# Side-chain substitutions in a nanobody against a DUF5062 domain-containing protein

The target is a DUF5062 domain-containing protein: MSKSSKLHNEDKLVKKALEIAGKMAKMQGFDLPQSPQPVKVKAIYLFLVDAKQITPLPESKLDGANIKHRLALWIHNALPDNDPLK

The starting nanobody, numbered sequentially rather than by an antibody scheme: DVQLQASGGGSVQAGGSLRLSCVASQNLSIFYSMGWYRQVPGSQRERVALILGEVTLYAGSVEGRFTISRDNAKNSIYLQMNNLKPEDSAVYYCRAFRYDSYWGQGTQVTVSS

The predicted pose of the binder on its target:
Amino acid sequence: MSKSSKLHNEDKLVKKALEIAGKMAKMQGFDLPQSPQPVKVKAIYLFLVDAKQITPLPESKLDGANIKHRLALWIHNALPDNDPLK
Amino acid sequence: DVQLQASGGGSVQAGGSLRLSCVASQNLSIFYSMGWYRQVPGSQRERVALILGEVTLYAGSVEGRFTISRDNAKNSIYLQMNNLKPEDSAVYYCRAFRYDSYWGQGTQVTVSS
């Protein structure tokens, strides 16, 4: 079983999270390219932790799948109730 | 408790270079992020450069001129500042983040035209 329950549309939510976080970084003048590469996904996760948008994962759960799930949860909760990704 | 000590500021003419240093009292591996910020009186601190794991980010106004780096053995992060401009004049603060922000005391950089 996965490390946590997957959301409906989780892969698309992750893609949206990478897009939105990249725009937030760009508004601060940083070029943080949206990319599925693990190093860049982790950097986006850390950017959001630094910006206090998400709480950090426990070190025992810090892996690629759990990072993606945390990003998916973050954007899921931020989207309007009528968004197709919900 | 985490303490950060910043140093390396000074006065320089435009086009010059300075290297800032920040020594942490803890291993750098415990932090989620580390970086440099700057502040001009009457304004909010702005982000200058950030380390996020293996990725470094820069404000657009300093990209190509400033380089952030770390030396884990010395518990230190650095900011190499090249081709300095008068608009770079500010107090520079290092920051490390783990649940809370820890700030250095600041080091003044003054760039004269």

All structures and binding outcomes here are computed predictions, not measurements.

## 1. Val55 to Glu

If Val55 to Glu is tested, it should come out far behind the working design, which at this stage is the starting nanobody. Val55, in CDR2, rests against the target's Ala43. The variant yields no reliable pose, so contacts cannot explain the result, and it is set aside.

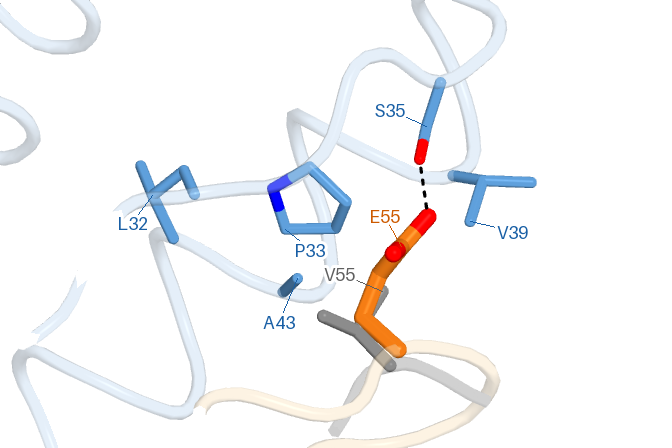
Val55 to Glu near target Pro33, Val39 and Ala43, with the old side chain gray, the new one orange and target residues blue. Dashes in these pictures mark polar contacts in a single prediction; a bond that most other predictions lack is treated as absent in the text.

## 2. Leu52 to Ile

Owing to Leu52 to Ile, the modelled complex weakens sharply. Leu52, in CDR2, nestles against Ala43, Leu46 and Phe47 on a target helix, whereas the variant cannot be placed with confidence. Isoleucine is equally hydrophobic but branches nearer the backbone, which suggests that shape matters here.

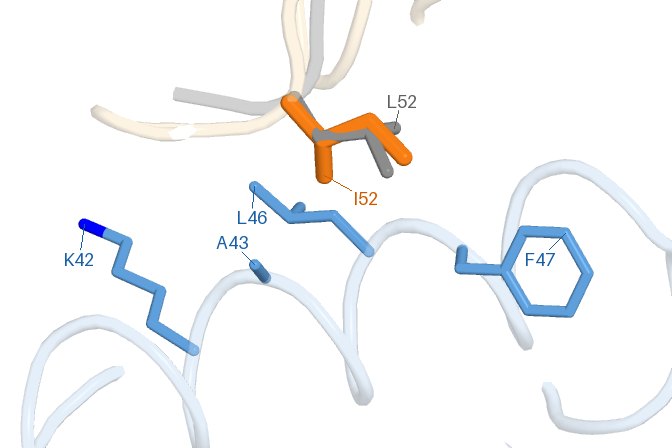
Leu52 to Ile beside target Ala43, Leu46 and Phe47.

## 3. Leu52 to Phe and Arg98 to Gly

Together, Leu52 to Phe and Arg98 to Gly are a large predicted loss for binding. One puts a bulky ring at the helix contact, and the other removes a CDR3 salt bridge to the target's Glu59. No dependable pose emerges, and either substitution could be responsible.

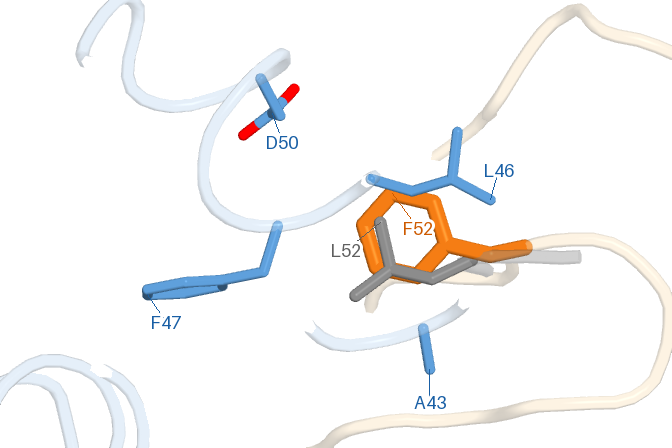
Leu52 to Phe, laid onto the earlier pose, with target Ala43, Leu46, Phe47 and Asp50.

## 4. Arg95 to Lys

Carrying Arg95 to Lys, the predicted complex appears more stable than the working design. This CDR3 position keeps its salt bridge to the target's Asp50. Elsewhere, binder Ala59 gains contact with target Phe30, and binder Phe97 with target Pro56. The smaller charged group may let the surfaces settle closer. This variant becomes the working design.

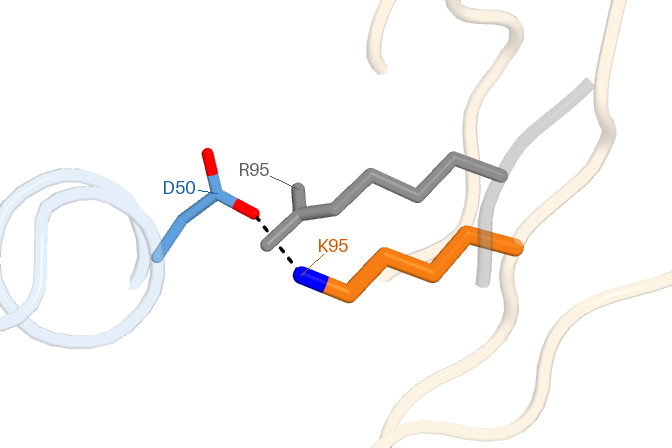
Arg95 to Lys beside target Asp50.

## 5. Leu52 to Lys

If Leu52 to Lys is tested, it should fall far behind the working design. The lysine still touches target Leu46 and forms a salt bridge with target Glu59, but it leaves Ala43 and Phe47. The pose shifts, and binder Tyr32 loses target Leu46 and Leu62. The new ion pair apparently cannot repay the lost hydrophobic fit.

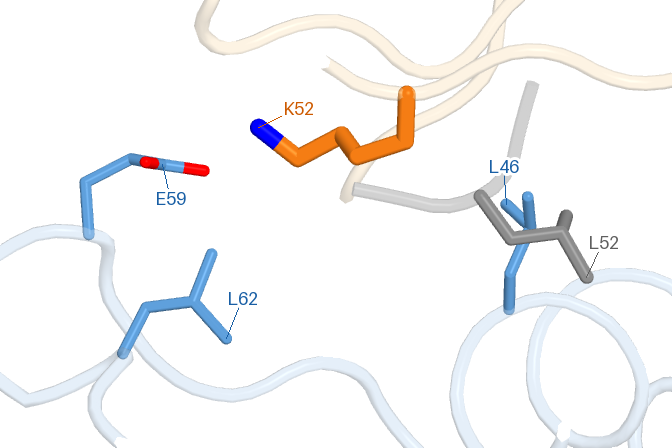
Leu52 to Lys with target Leu46, Glu59 and Leu62, the old binder laid onto the new pose.

## 6. Leu52 to Tyr

With Leu52 to Tyr, the complex is predicted to weaken greatly. No trustworthy pose is found. A rigid ring with a polar hydroxyl probably fits poorly where leucine meets the target's Ala43, Leu46 and Phe47.

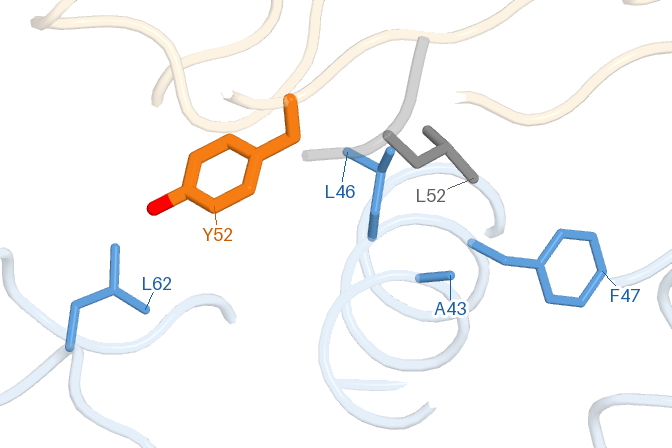
Leu52 to Tyr among target Ala43, Leu46, Phe47 and Leu62.

## 7. Leu57 to Ile and Tyr99 to Asn

Leu57 to Ile with Tyr99 to Asn is a large predicted loss for binding. In CDR2, Ile57 retains leucine's contacts with target Phe30 and Leu32. In CDR3, Tyr99 lies against target Glu59 and hydrogen-bonds to it, whereas the shorter asparagine has no lasting partner. Binder Glu63 also approaches the like-charged target Asp31. These changes may all contribute, and neither substitution can be singled out.

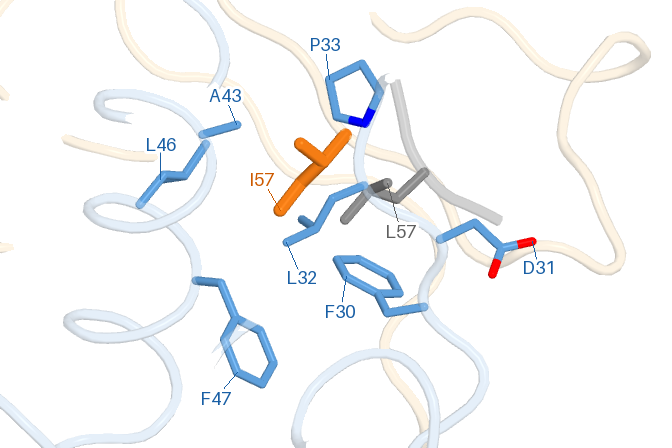
Leu57 to Ile near target Phe30, Asp31 and Leu32.

## 8. Gly53 to Ile

Carrying Gly53 to Ile, the modelled complex appears far less stable than the working design. Gly53, in CDR2, only grazes the target's Leu46, and the variant has no convincing pose. A side chain may crowd the helix or prevent a backbone turn that glycine allows.

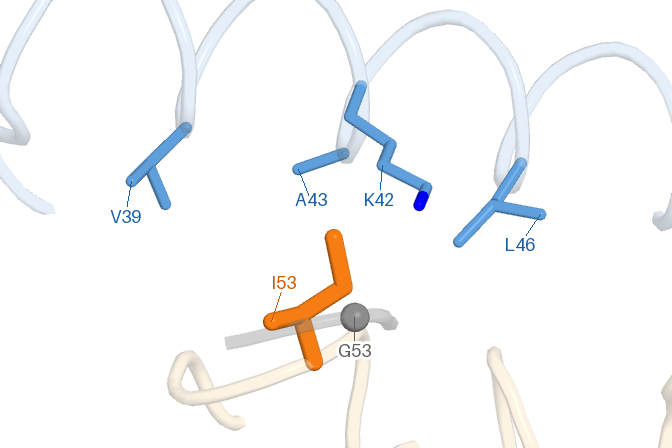
Gly53 to Ile near target Val39, Lys42, Ala43 and Leu46.

## 9. Phe97 to Tyr

If Phe97 to Tyr is tested, it should trail the working design by a wide margin. In CDR3, the phenylalanine covers target Leu46, Val49 and Pro56, while tyrosine lies against Val49 and Asp50. Binder Tyr37 loses its hydrogen bond to target Asp50, although binder Ser33 gains one. The added hydroxyl seems to push the ring out of its nonpolar seat and disturb its neighbours.

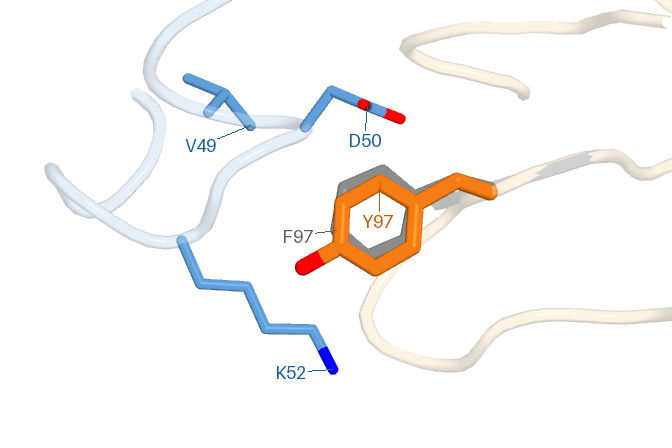
Phe97 to Tyr with target Val49, Asp50 and Lys52, the old binder laid onto the new pose.

## 10. Val55 to Glu

Owing to Val55 to Glu, the predicted complex strengthens. Valine touches target Pro33 and Ala43. Glutamate lies along Val39, Lys40 and Ala43 and forms a salt bridge with Lys40, while binder Leu50 gains contact with target Phe30 and Phe47.

Variant 1 made the same substitution without Lys95, so the benefit appears to depend on the surrounding sequence. Glu55 joins the working design.

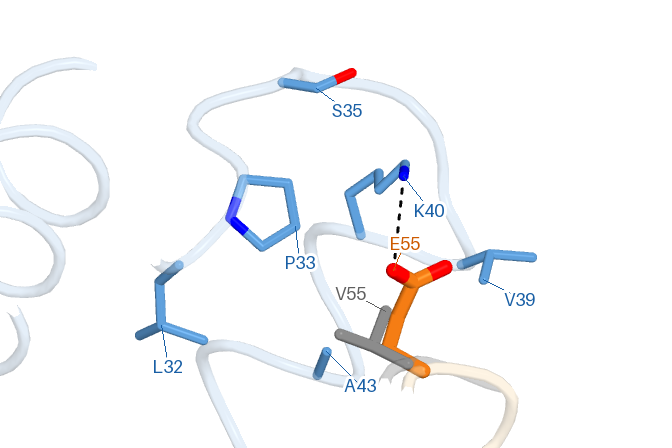
Val55 to Glu beside target Pro33, Val39, Lys40 and Ala43.

## 11. Asp100 to Gly

Asp100 to Gly is predicted to be about binding-neutral. Neither residue at this CDR3 position makes lasting contact with the target, which probably explains the tolerance. The working design keeps Asp100.

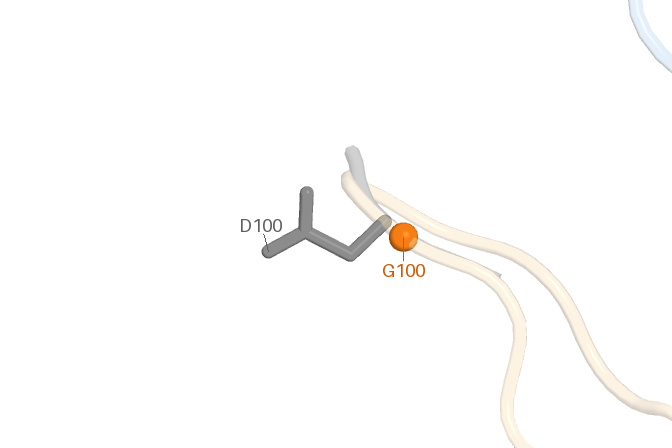
Asp100 to Gly, with no target residue close enough to be drawn.

## 12. Leu52 to Glu

Carrying Leu52 to Glu, the computed complex appears much less stable than the working design. Its pose cannot be established. Burying a carboxylate against the target's nonpolar Ala43, Leu46 and Phe47 would probably be costly.

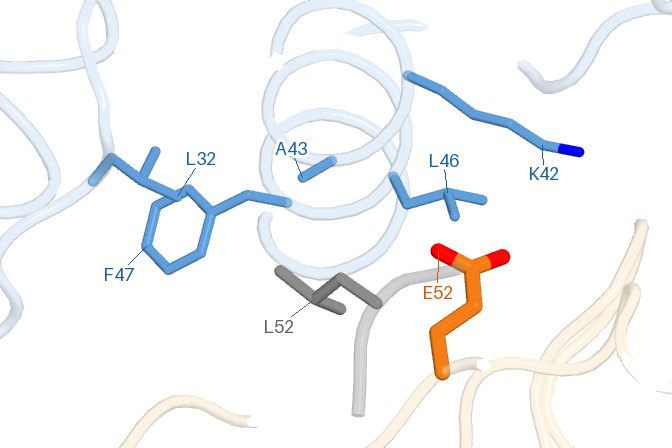
Leu52 to Glu, laid onto the earlier pose, with target Ala43, Leu46 and Phe47.

## 13. Gly53 to Arg

If Gly53 to Arg is tested, it should finish far behind the working design. As with isoleucine, no credible pose results. That such different side chains both fare badly suggests a need for glycine's small size or flexibility beside the target's Leu46.

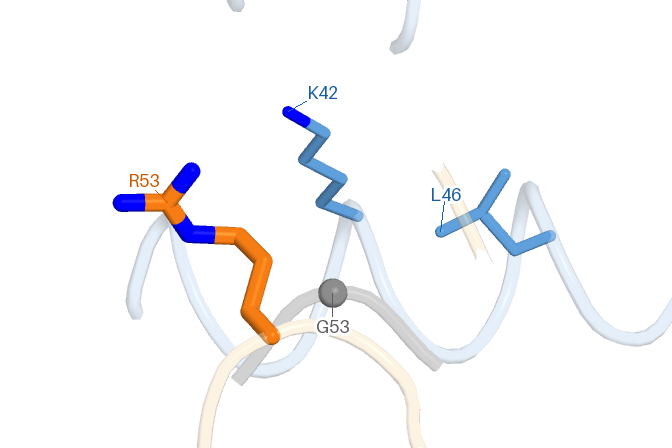
Gly53 to Arg, laid onto the earlier pose, with target Lys42 and Leu46.

## 14. Phe97 to Gly

With Phe97 to Gly, the modelled complex stays about as stable as before. The ring's contacts with target Leu46, Val49 and Pro56 vanish, but binder Tyr99 now meets target Pro56 and Leu57, perhaps compensating. Removing the ring thus seems less disruptive than adding a hydroxyl to it. The working design retains Phe97.

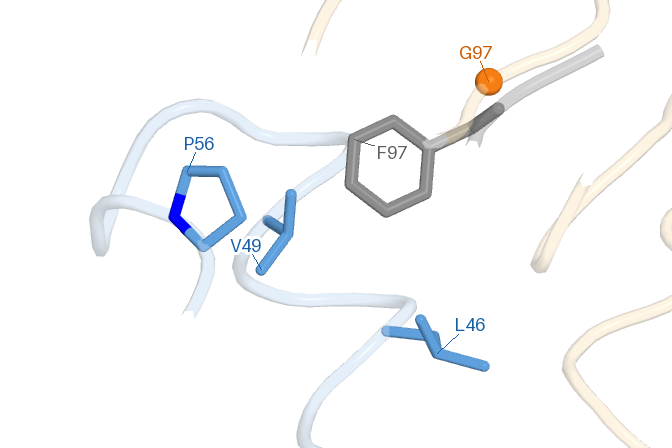
Phe97 to Gly near target Leu46, Val49 and Pro56.

## 15. Tyr58 to Val and Ser101 to Asp

Tyr58 to Val with Ser101 to Asp is a predicted gain for binding. In CDR2, position 58 only brushes target Gly29 and Phe30 with either side chain. In CDR3, Ser101 has no steady partner, whereas aspartate forms a salt bridge with target Lys52. That pairing is a plausible explanation, but neither substitution is tested alone. Both enter the working design.

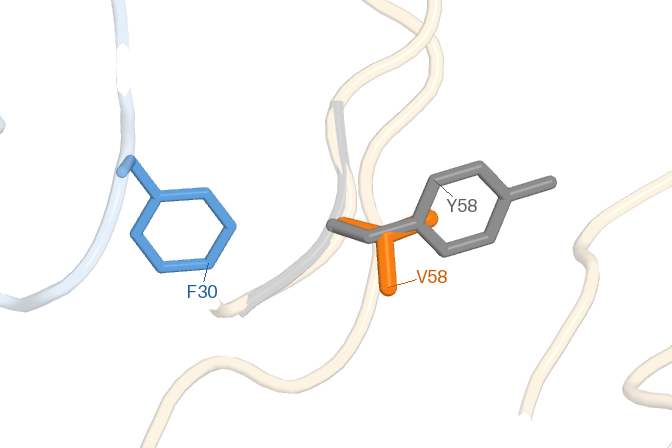
Tyr58 to Val beside target Phe30.

## 16. Phe97 to Tyr

Carrying Phe97 to Tyr, the predicted complex appears far less stable than the working design. The ring leaves target Leu46 and Pro56 and sits against Val49, Asp50 and Lys52. As in variant 9, binder Tyr37 loses its hydrogen bond to target Asp50, and binder Tyr32 loses target Leu62. The repetition supports the idea that the hydroxyl rearranges this region.

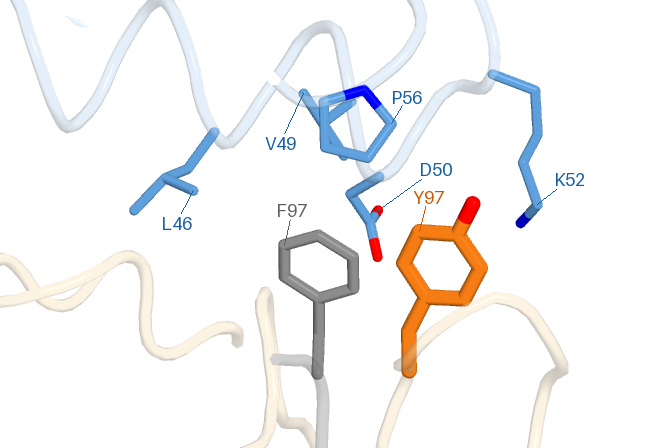
Phe97 to Tyr among target Leu46, Val49, Asp50, Lys52 and Pro56.

## 17. Leu52 to Phe and Leu57 to Gly

If Leu52 to Phe and Leu57 to Gly are tested together, they should land far behind the working design. The pair enlarges the side chain facing the target helix and removes the one covering target Phe30 and Leu32. No reliable pose is obtained, and the effects cannot be separated.

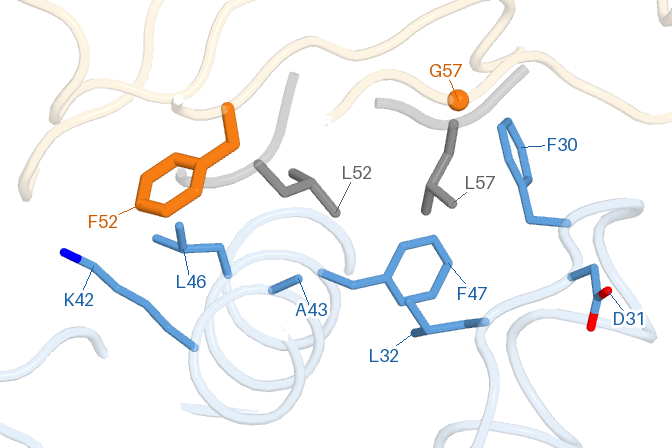
Leu52 to Phe and Leu57 to Gly, laid onto the earlier pose, with target Phe30, Leu32, Ala43, Leu46 and Phe47.

## 18. Glu55 to Val

Owing to Glu55 to Val, the predicted complex weakens. Valine returns to target Pro33 and Ala43, giving up the contact with Val39 and the salt bridge to Lys40. This reversal supports glutamate's value in the present sequence, and Glu55 stays.

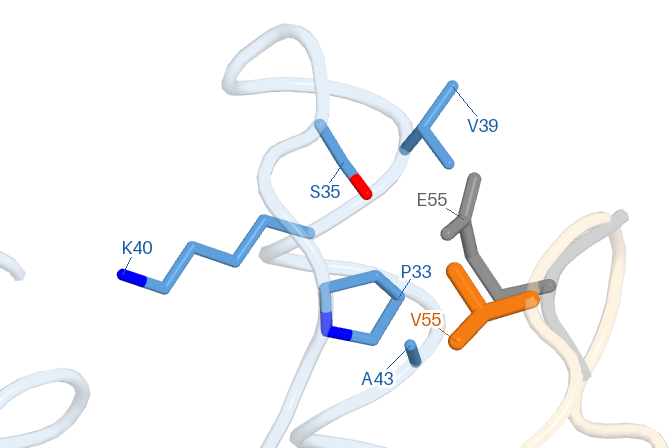
Glu55 to Val near target Pro33, Val39, Lys40 and Ala43.

## What the predictions favor

The best design is variant 15, which carries Val55 to Glu, Tyr58 to Val, Arg95 to Lys and Ser101 to Asp. It is predicted to bind far better than the starting nanobody, with a confidently modelled interface.

Its sequence is: DVQLQASGGGSVQAGGSLRLSCVASQNLSIFYSMGWYRQVPGSQRERVALILGEETLVAGSVEGRFTISRDNAKNSIYLQMNNLKPEDSAVYYCKAFRYDDYWGQGTQVTVSS

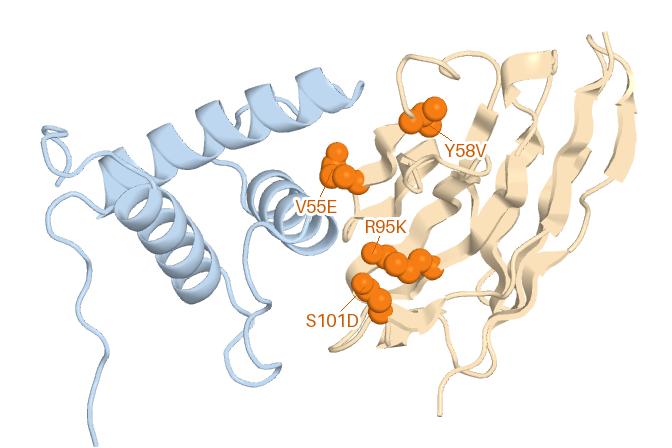
The whole final complex, with the target pale blue, the binder pale orange and side chains that differ from the start as orange spheres.

The predictions favor a closely fitted hydrophobic core. Binder Leu52 meets target Ala43, Leu46 and Phe47, and Gly53 is best left without a side chain. Binder Leu50, Leu57 and Ala59 gather around target Phe30, while Tyr32 and Phe97 share target Leu46. Phe97 can give way to glycine at little predicted cost.

Around this core, they favor complementary charges. Binder Arg47 and Lys95 pair with target Asp50, which also accepts a hydrogen bond from binder Tyr37. Binder Arg98 pairs with target Glu59, and binder Asp101 with target Lys52. Binder Glu55 pairs with target Lys40, a benefit seen only with Lys95 present.

The substitutions to avoid are differently branched, aromatic or charged replacements for binder Leu52, bulky side chains at position 53, and tyrosine at position 97.